# Recognition of a DUF4937 protein by a helical minibinder

The surface covered by the binder lay across strands, a helical stretch and neighbouring loops of a DUF4937 domain-containing protein from Pontibacillus. It offered exposed backbone groups, hydrophobic side chains and charges of both signs to a minibinder of 91 residues. All structures and effects on binding described here were computed, and none was measured.

Target sequence: MYIKKIVCTVQEEKREAFDQAQRQWAPLSQVSGFLGQVGGWNGDDAVIIAFWESKEAYKSFMEDVHDQIFNHNRQKNTYNSISVTLCKTNKIYTQLREALLETNTISMNKTDQRLFTMIASDEHSEEVIYLAFHPNEKGDIRLYHPWTVLPNE

Starting binder: MSKKEKLFEEIIKLIEKYLGNNKEQFEKIKKMVKKAFELKKKKNKSKKEKKKLKEKVDKIIDDLEDKFGDMGLKKEYKEVKELIKKLFFEE

The two are predicted to dock like this:
Amino acid sequence: MYIKKIVCTVQEEKREAFDQAQRQWAPLSQVSGFLGQVGGWNGDDAVIIAFWESKEAYKSFMEDVHDQIFNHNRQKNTYNSISVTLCKTNKIYTQLREALLETNTISMNKTDQRLFTMIASDEHSEEVIYLAFHPNEKGDIRLYHPWTVLPNE
Amino acid sequence: MSKKEKLFEEIIKLIEKYLGNNKEQFEKIKKMVKKAFELKKKKNKSKKEKKKLKEKVDKIIDDLEDKFGDMGLKKEYKEVKELIKKLFFEE
Repeated sequence: MYIKKIVCTVQEEKREAFDQAQRQWAPLSQVSGFLGQVGGWNGDDAVIIAFWESKEAYKSFMEDVHDQIFNHNRQKNTYNSISVTLCKTNKIYTQLREALLETNTISMNKTDQRLFTMIASDEHSEEVIYLAFHPNEKGDIRLYHPWTVLPNE
Repeated sequence: MSKKEKLFEEIIKLIEKYLGNNKEQFEKIKKMVKKAFELKKKKNKSKKEKKKLKEKVDKIIDDLEDKFGDMGLKKEYKEVKELIKKLFFEE
């Protein structure tokens, strides 16, 4: 499984434009190998987390679909800066869809093992991401459900 | 400074032009390009070792292009890509 983390810095005057653009990713639900996408706010940062079955599915999406949606939404003009991290895990997470539906906040620190958690690593560095999925307000990233996209069943 | 080292420095300067406002992201990408460059410079004793190093370099460069695409910098990457071709894929 591959996990894409996007962090955009969004100043106040751009927040509405970012929100409107980020709501337009519903076509992801039809993309082969897409497993889900969530997003939300951490202060002035918009954080988007997407889940892909394989690197091949992600690359096919980047080649064939991404630019049409991104450019149509005018997404590039909606943020002040962007960072993208692609990480890999060899674990199978069969409860991901349920976790995304029930999650209210996410934290990226090492956390209590009683929560649904994911660990993944960057292929080009020693960077590791931790994701803990909270049904409550304890996480630093407050999910904004209009940005949630789930795969078609 | 060699021709290839000058190309490497030119690539880094061009990437800084587009990413300098995000220092963390710039440093990560600089490390990716530097890793690919160091792998390219290695002298290999066998055909098998040369093939493995080329595959590693090709993977890094392919992932770099996707990363720029994800950041919405596909037009900007076209200029970087021409220098990448000269450094990594031409003699």

Every mutation was made in the binder, and each trial was compared with the working design, the best found up to that point.

## Trial 1: Positions 35, 63 and 76

Aspartate in place of Lys35, glutamate in place of Asp63 and glutamine in place of Glu76 gave a much poorer predicted binder. Asp63 had paired with the target's Lys55 and Lys59, Glu76 with its Lys76, and Lys35 had only grazed its His124. The variant could not be placed reliably, perhaps because those ion pairs were disturbed.

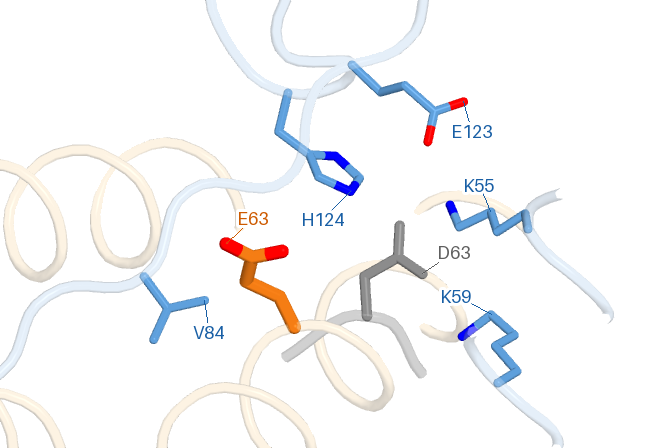
Glutamate (new, orange) in place of Asp63 (old, gray), laid onto the earlier pose near target Lys55, Lys59 and His124 (blue). Throughout, dashed lines are the polar contacts of just the one model drawn; some don't hold up in repeat predictions, and the text doesn't count them.

## Trial 2: Positions 48, 69 and 75

A predicted loss followed from glutamate in place of Lys48, leucine in place of Gly69 and glutamate in place of Lys75. Positions 48 and 75 made no lasting target contact before or after. Leucine, like glycine, merely brushed the target's Met62, His66 and Asp67, so the contacts left the loss unexplained.

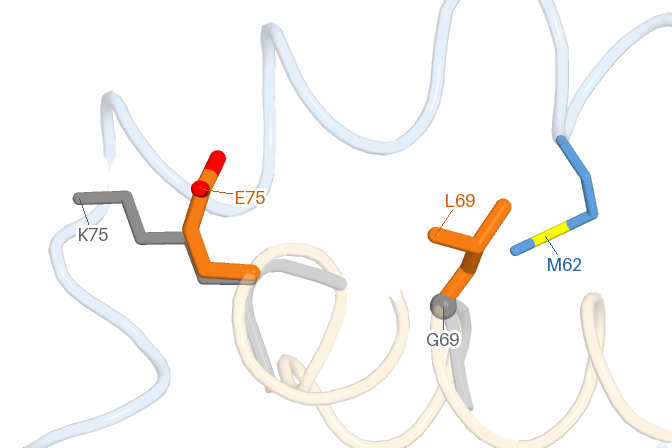
Leucine in place of Gly69 and glutamate in place of Lys75, with target Met62.

## Trial 3: Positions 59 and 67

With proline in place of Lys59 and arginine in place of Lys67, the predicted loss was large. The binder's Lys59 had paired with target Glu123, and Lys67 had hydrogen-bonded to the backbone of target Val84. No dependable pose emerged. Proline lacks a backbone amide hydrogen and may have distorted the third helix.

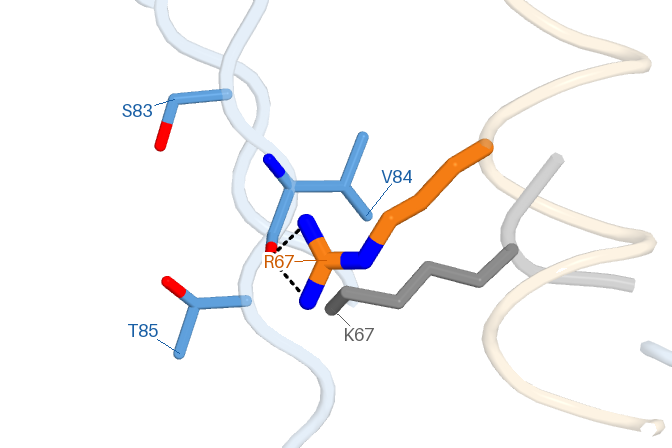
Arginine in place of Lys67, beside target Ser83, Val84 and Thr85.

## Trial 4: Positions 25 and 73

Tryptophan in place of Gln25 and alanine in place of Leu73 made a far poorer predicted binder. Gln25 had rested on the target's Ser83 and hydrogen-bonded to its Val84 backbone, whereas Leu73 had scarcely reached its Lys76. The variant's placement was uncertain, possibly because a bulky indole could not replace a slender amide against the strand.

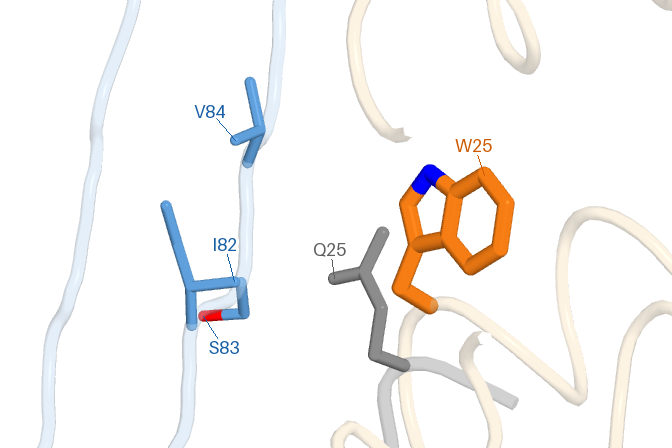
Tryptophan in place of Gln25, laid onto the earlier pose beside target Ile82, Ser83 and Val84.

## Trial 5: Positions 66 and 69

Valine in place of Asp66 and tyrosine in place of Gly69 brought a large predicted gain. Position 66 exchanged a salt bridge with target Lys59 for packing against target Leu86. Where glycine had hardly touched, tyrosine lay against the target's Met62 and Glu63 and hydrogen-bonded to the latter. Both mutations plausibly helped by covering nonpolar surface.

The pose also shifted. The binder's Asn21 and Met32 reached target Ser81 and Ser125, respectively, and Gln25 took over from Asn22 in bonding to the target's Ile82 backbone. This variant became the working design.

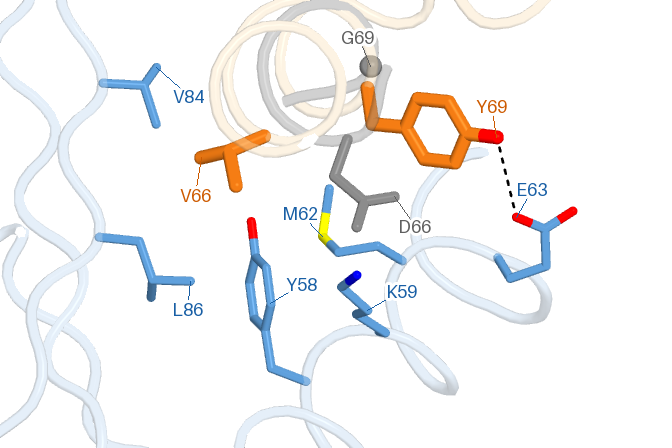
Tyrosine in place of Gly69 and valine in place of Asp66, with target Lys59, Met62, Glu63 and Leu86.

## Trial 6: Positions 69 and 74

The predicted loss was large for aspartate in place of Tyr69 and arginine in place of Lys74. Aspartate surrendered the ring's packing and hydrogen bond, and probably suited the nearby acidic residues badly. Arginine kept the lysine's links to the target's Asp67 and Met62 backbone but lost those to its Glu63.

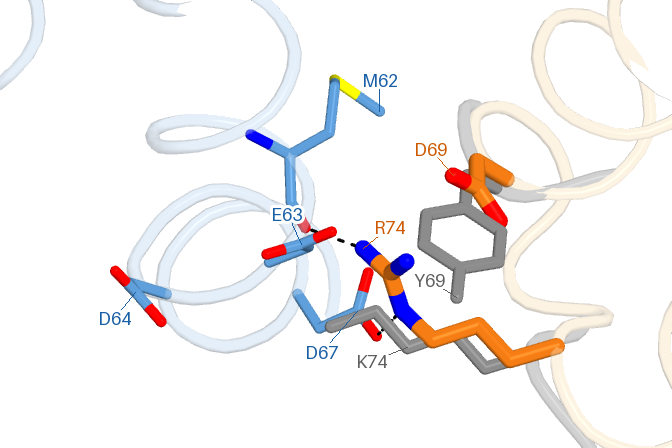
Arginine in place of Lys74 and aspartate in place of Tyr69, near target Met62, Glu63 and Asp67.

## Trial 7: Positions 22, 66 and 74

Phenylalanine in place of Asn22, glycine in place of Val66 and asparagine in place of Lys74 produced a much poorer predicted binder. No trustworthy pose was found. Asn22 had only skimmed the target, but Val66 had covered its Leu86 and Lys74 had paired with its Asp67. Glycine may have both removed packing and loosened the helix.

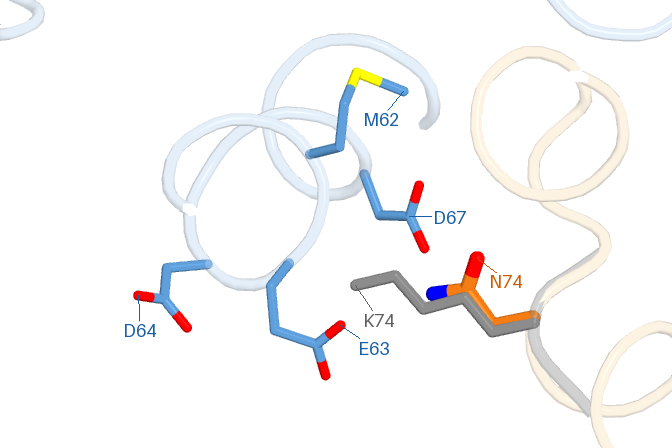
Asparagine in place of Lys74, laid onto the earlier pose near target Met62, Glu63 and Asp67.

## Trial 8: Positions 32 and 74

Histidine in place of Met32 and methionine in place of Lys74 led to a large predicted loss. Position 32 retained target Ser125 but lost His124. Methionine, with no charged amino group, made none of the lysine's polar contacts at the target helix, a likely contributor. The binder's Tyr69 also lost its hydrogen bond.

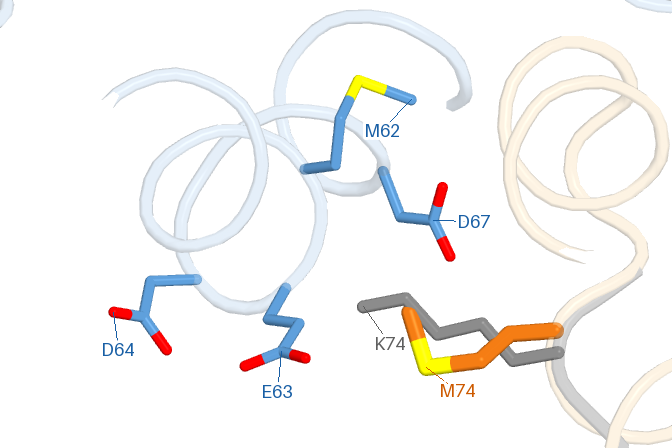
Methionine in place of Lys74, with target Met62, Glu63 and Asp67.

## Trial 9: Positions 28 and 71

The variant with histidine in place of Lys28 and leucine in place of Met71 was a far poorer predicted binder. Histidine lay against target Ser125, abandoning the lysine's salt bridge to target Glu127. Leucine met target Ile82 as methionine had, so the lost ion pair was the more visible suspect.

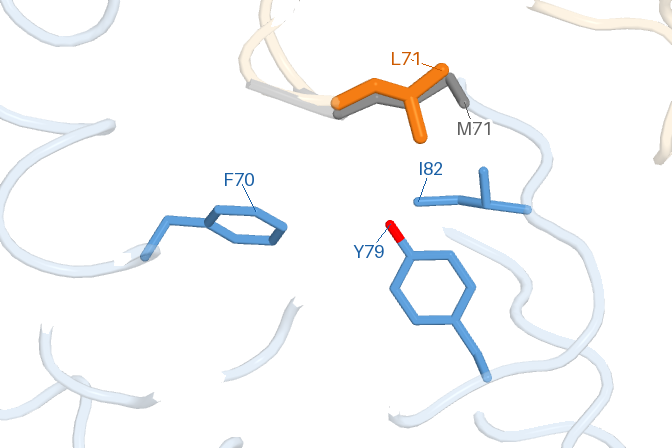
Leucine in place of Met71, near target Phe70, Tyr79 and Ile82.

## Trial 10: Positions 59 and 74

Tyrosine in place of Lys59 and asparagine in place of Lys74 left predicted binding about the same. Tyrosine kept contact with target His124 and added packing and a hydrogen bond at target Asp122. Asparagine lost the lysine's backbone bonds but hydrogen-bonded to target Asp67. A positive charge at 74 thus seemed dispensable here, though tyrosine may have compensated. Neither mutation was kept.

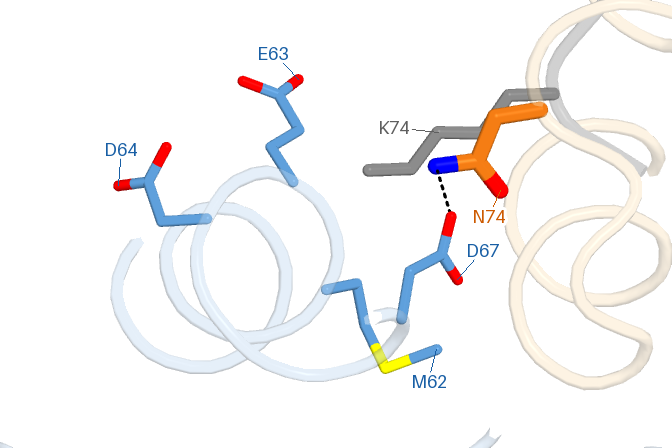
Asparagine in place of Lys74, beside target Met62, Glu63 and Asp67.

## Trial 11: Positions 21 and 71

A large predicted loss came with glutamine in place of Asn21 and tryptophan in place of Met71. Both positions kept their target partners, Ser81 and Ile82, and glutamine added a bond to the Ile82 backbone. The binder's Met32 lost touch with target Ser125, but that hardly accounted for so large a change.

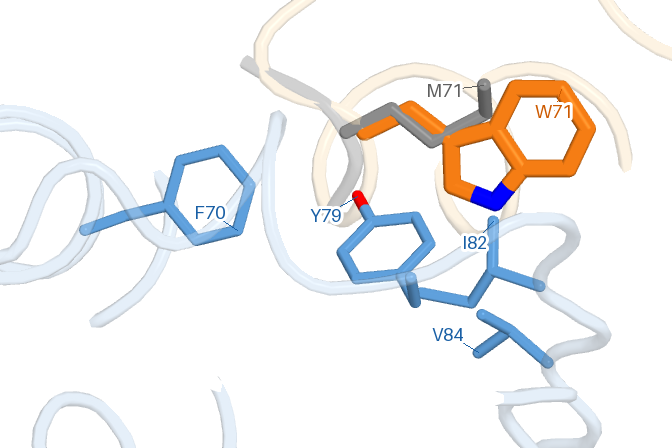
Tryptophan in place of Met71, near target Phe70, Tyr79, Ile82 and Val84.

## Trial 12: Positions 66, 70 and 71

Alanine in place of Val66, threonine in place of Asp70 and phenylalanine in place of Met71 gave a poorer predicted binder. Alanine still touched target Leu86, and phenylalanine reached target Val84 as well as Ile82. Threonine replaced the salt bridge to target Lys4 with a hydrogen bond and packing. Elsewhere, the binder's Lys28 lost its pairing with target Glu127, which may have offset these contacts.

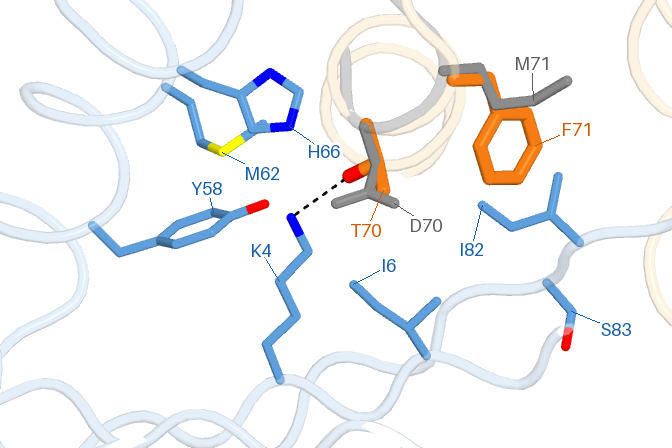
Threonine in place of Asp70 and phenylalanine in place of Met71, with target Lys4, Ile6 and Ile82.

## Trial 13: Positions 21, 25 and 67

With valine in place of Asn21, serine in place of Gln25 and glutamate in place of Lys67, the design was a much poorer predicted binder. All the original residues had touched the target strand from Ser81 to Val84, and the variant had no convincing pose. Serine was probably too short to reproduce glutamine's hydrogen bonds, and glutamate could not donate the lysine's.

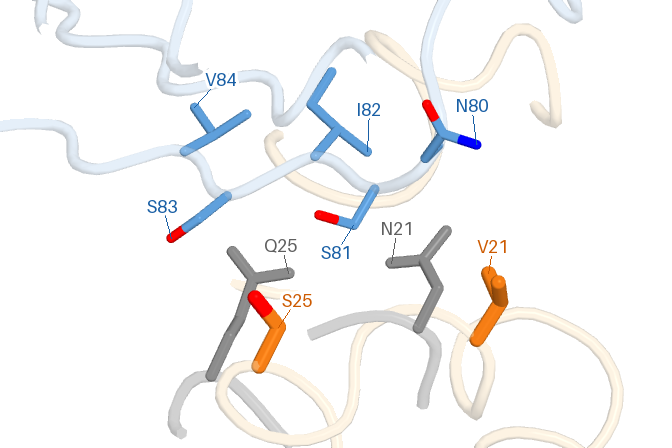
Serine in place of Gln25 and valine in place of Asn21, along target Asn80 to Val84.

## Trial 14: Positions 25, 65 and 72

Histidine in place of Gln25, aspartate in place of Glu65 and alanine in place of Gly72 caused a large predicted loss. Histidine held target Ser83 but lost the backbone bonds to Ile82 and Val84. The shorter aspartate no longer paired with target Lys59, nor did the binder's Asp62. Alanine's new packing on target Asp67 and Phe70 apparently could not compensate.

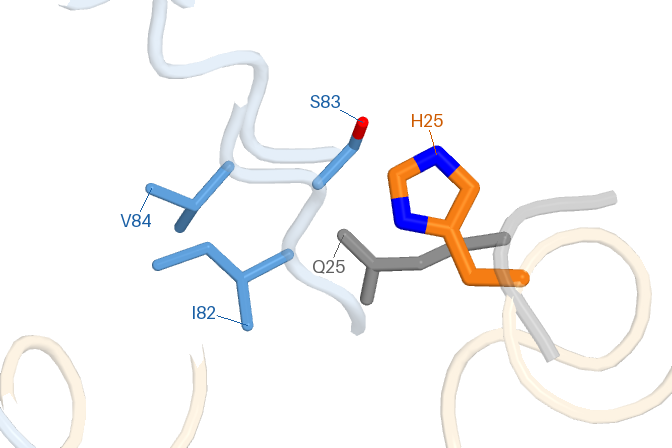
Histidine in place of Gln25, against target Ile82, Ser83 and Val84.

## Trial 15: Positions 22 and 72

Aspartate in place of Asn22 and tyrosine in place of Gly72 yielded a far poorer predicted binder. Both loop residues had made only glancing contact, and the variant's pose was unreliable. Tyrosine may have crowded the target's Asp67 and Phe70, or the loop may have needed glycine's flexibility.

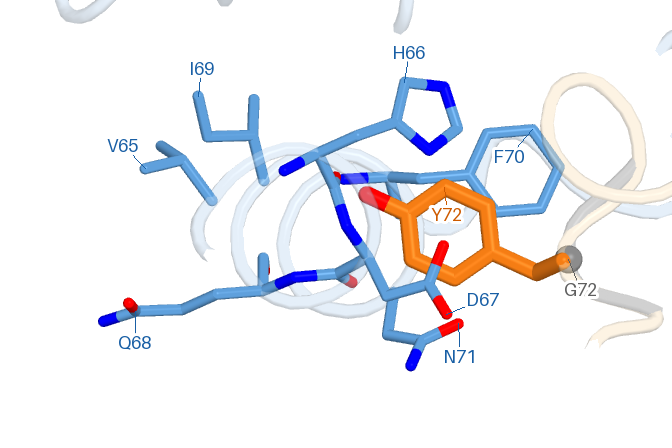
Tyrosine in place of Gly72, laid onto the earlier pose near target His66, Asp67 and Phe70.

## Trial 16: Positions 21 and 32

Proline in place of Asn21 and lysine in place of Met32 made a better predicted binder. Proline preserved the contact with target Ser81 and may have stiffened its own loop. Lysine traded methionine's packing on target His124 and Ser125 for a hydrogen bond to the His124 backbone, and its charge plausibly suited that acidic loop. Both mutations entered the working design.

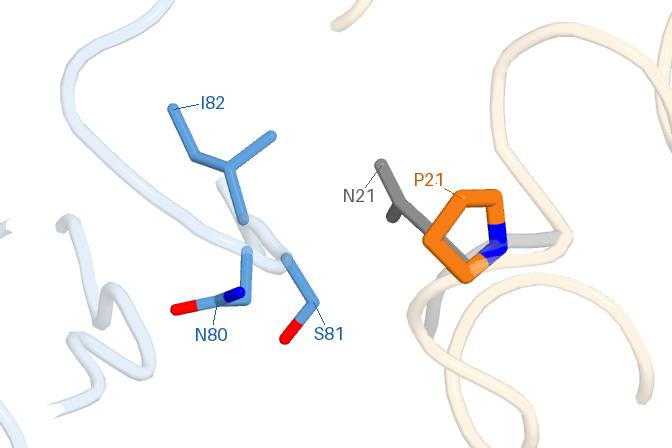
Proline in place of Asn21, beside target Asn80, Ser81 and Ile82.

## Trial 17: Positions 7, 29 and 70

A predicted gain accompanied isoleucine in place of Leu7, valine in place of Ile29 and serine in place of Asp70. Positions 7 and 29 stayed clear of the target. Serine turned the salt bridge with target Lys4 into a hydrogen bond, keeping contact with target Val84 but not Ile6. A small neutral group may have been easier to bury, although the distant mutations could also have contributed. All were carried forward.

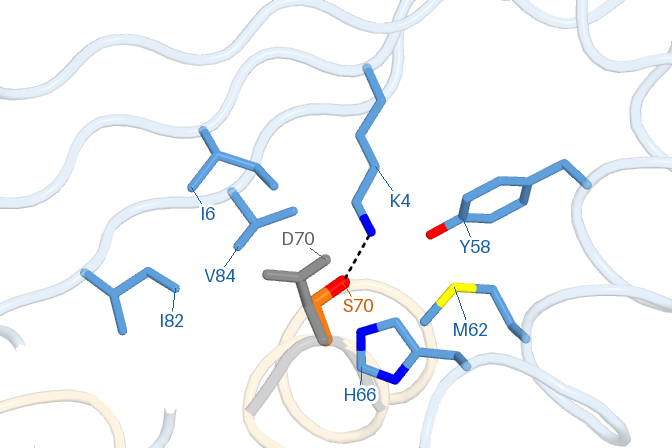
Serine in place of Asp70, with target Lys4, Ile6 and Val84.

## What the target asks of a binder

The best design combined the mutations of trials 5, 16 and 17. It was a far better predicted binder than the start, with a confidently modelled interface.

Final binder: MSKKEKIFEEIIKLIEKYLGPNKEQFEKVKKKVKKAFELKKKKNKSKKEKKKLKEKVDKIIDDLEVKFYSMGLKKEYKEVKELIKKLFFEE

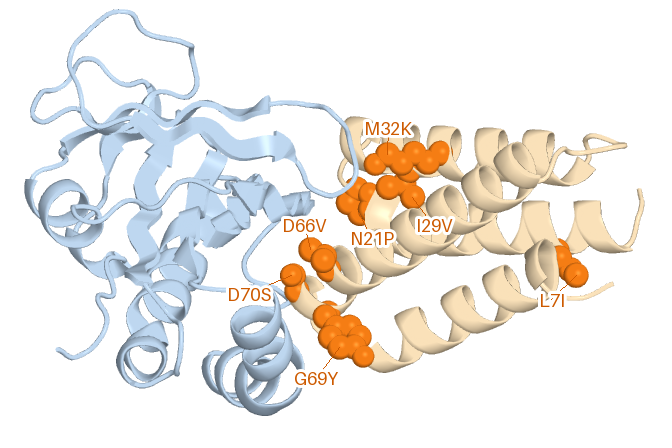
The final complex, with the target pale blue, the binder pale orange and side chains that differ from the start as orange spheres.

Because mutations always came in groups, individual preferences remain inferences. Along the target strand, the predictions favored hydrogen bonds from binder Gln25 and Lys67 to the exposed backbone, with Pro21 against target Ser81. They favored nonpolar cover nearby: binder Val66 on target Leu86, Met71 on Ile82 and the Tyr69 ring on Met62. A small polar serine at binder position 70 suited target Lys4.

Around this centre, the predictions favored complementary polar groups. Binder Lys28 and Lys32 met the target's Glu127 and His124 backbone, Asp62 and Glu65 met its Lys59, and Asp62 and Asp63 rested on its His124. Binder Lys74 engaged target Asp67 and the adjacent helix backbone, although asparagine was tolerated there alongside tyrosine at 59.

The predictions disfavored every variant that replaced the binder's Gln25, Lys28, Lys67, Met71 or Gly72, as well as those with an acid at 69 or with proline or glycine introduced into the third helix.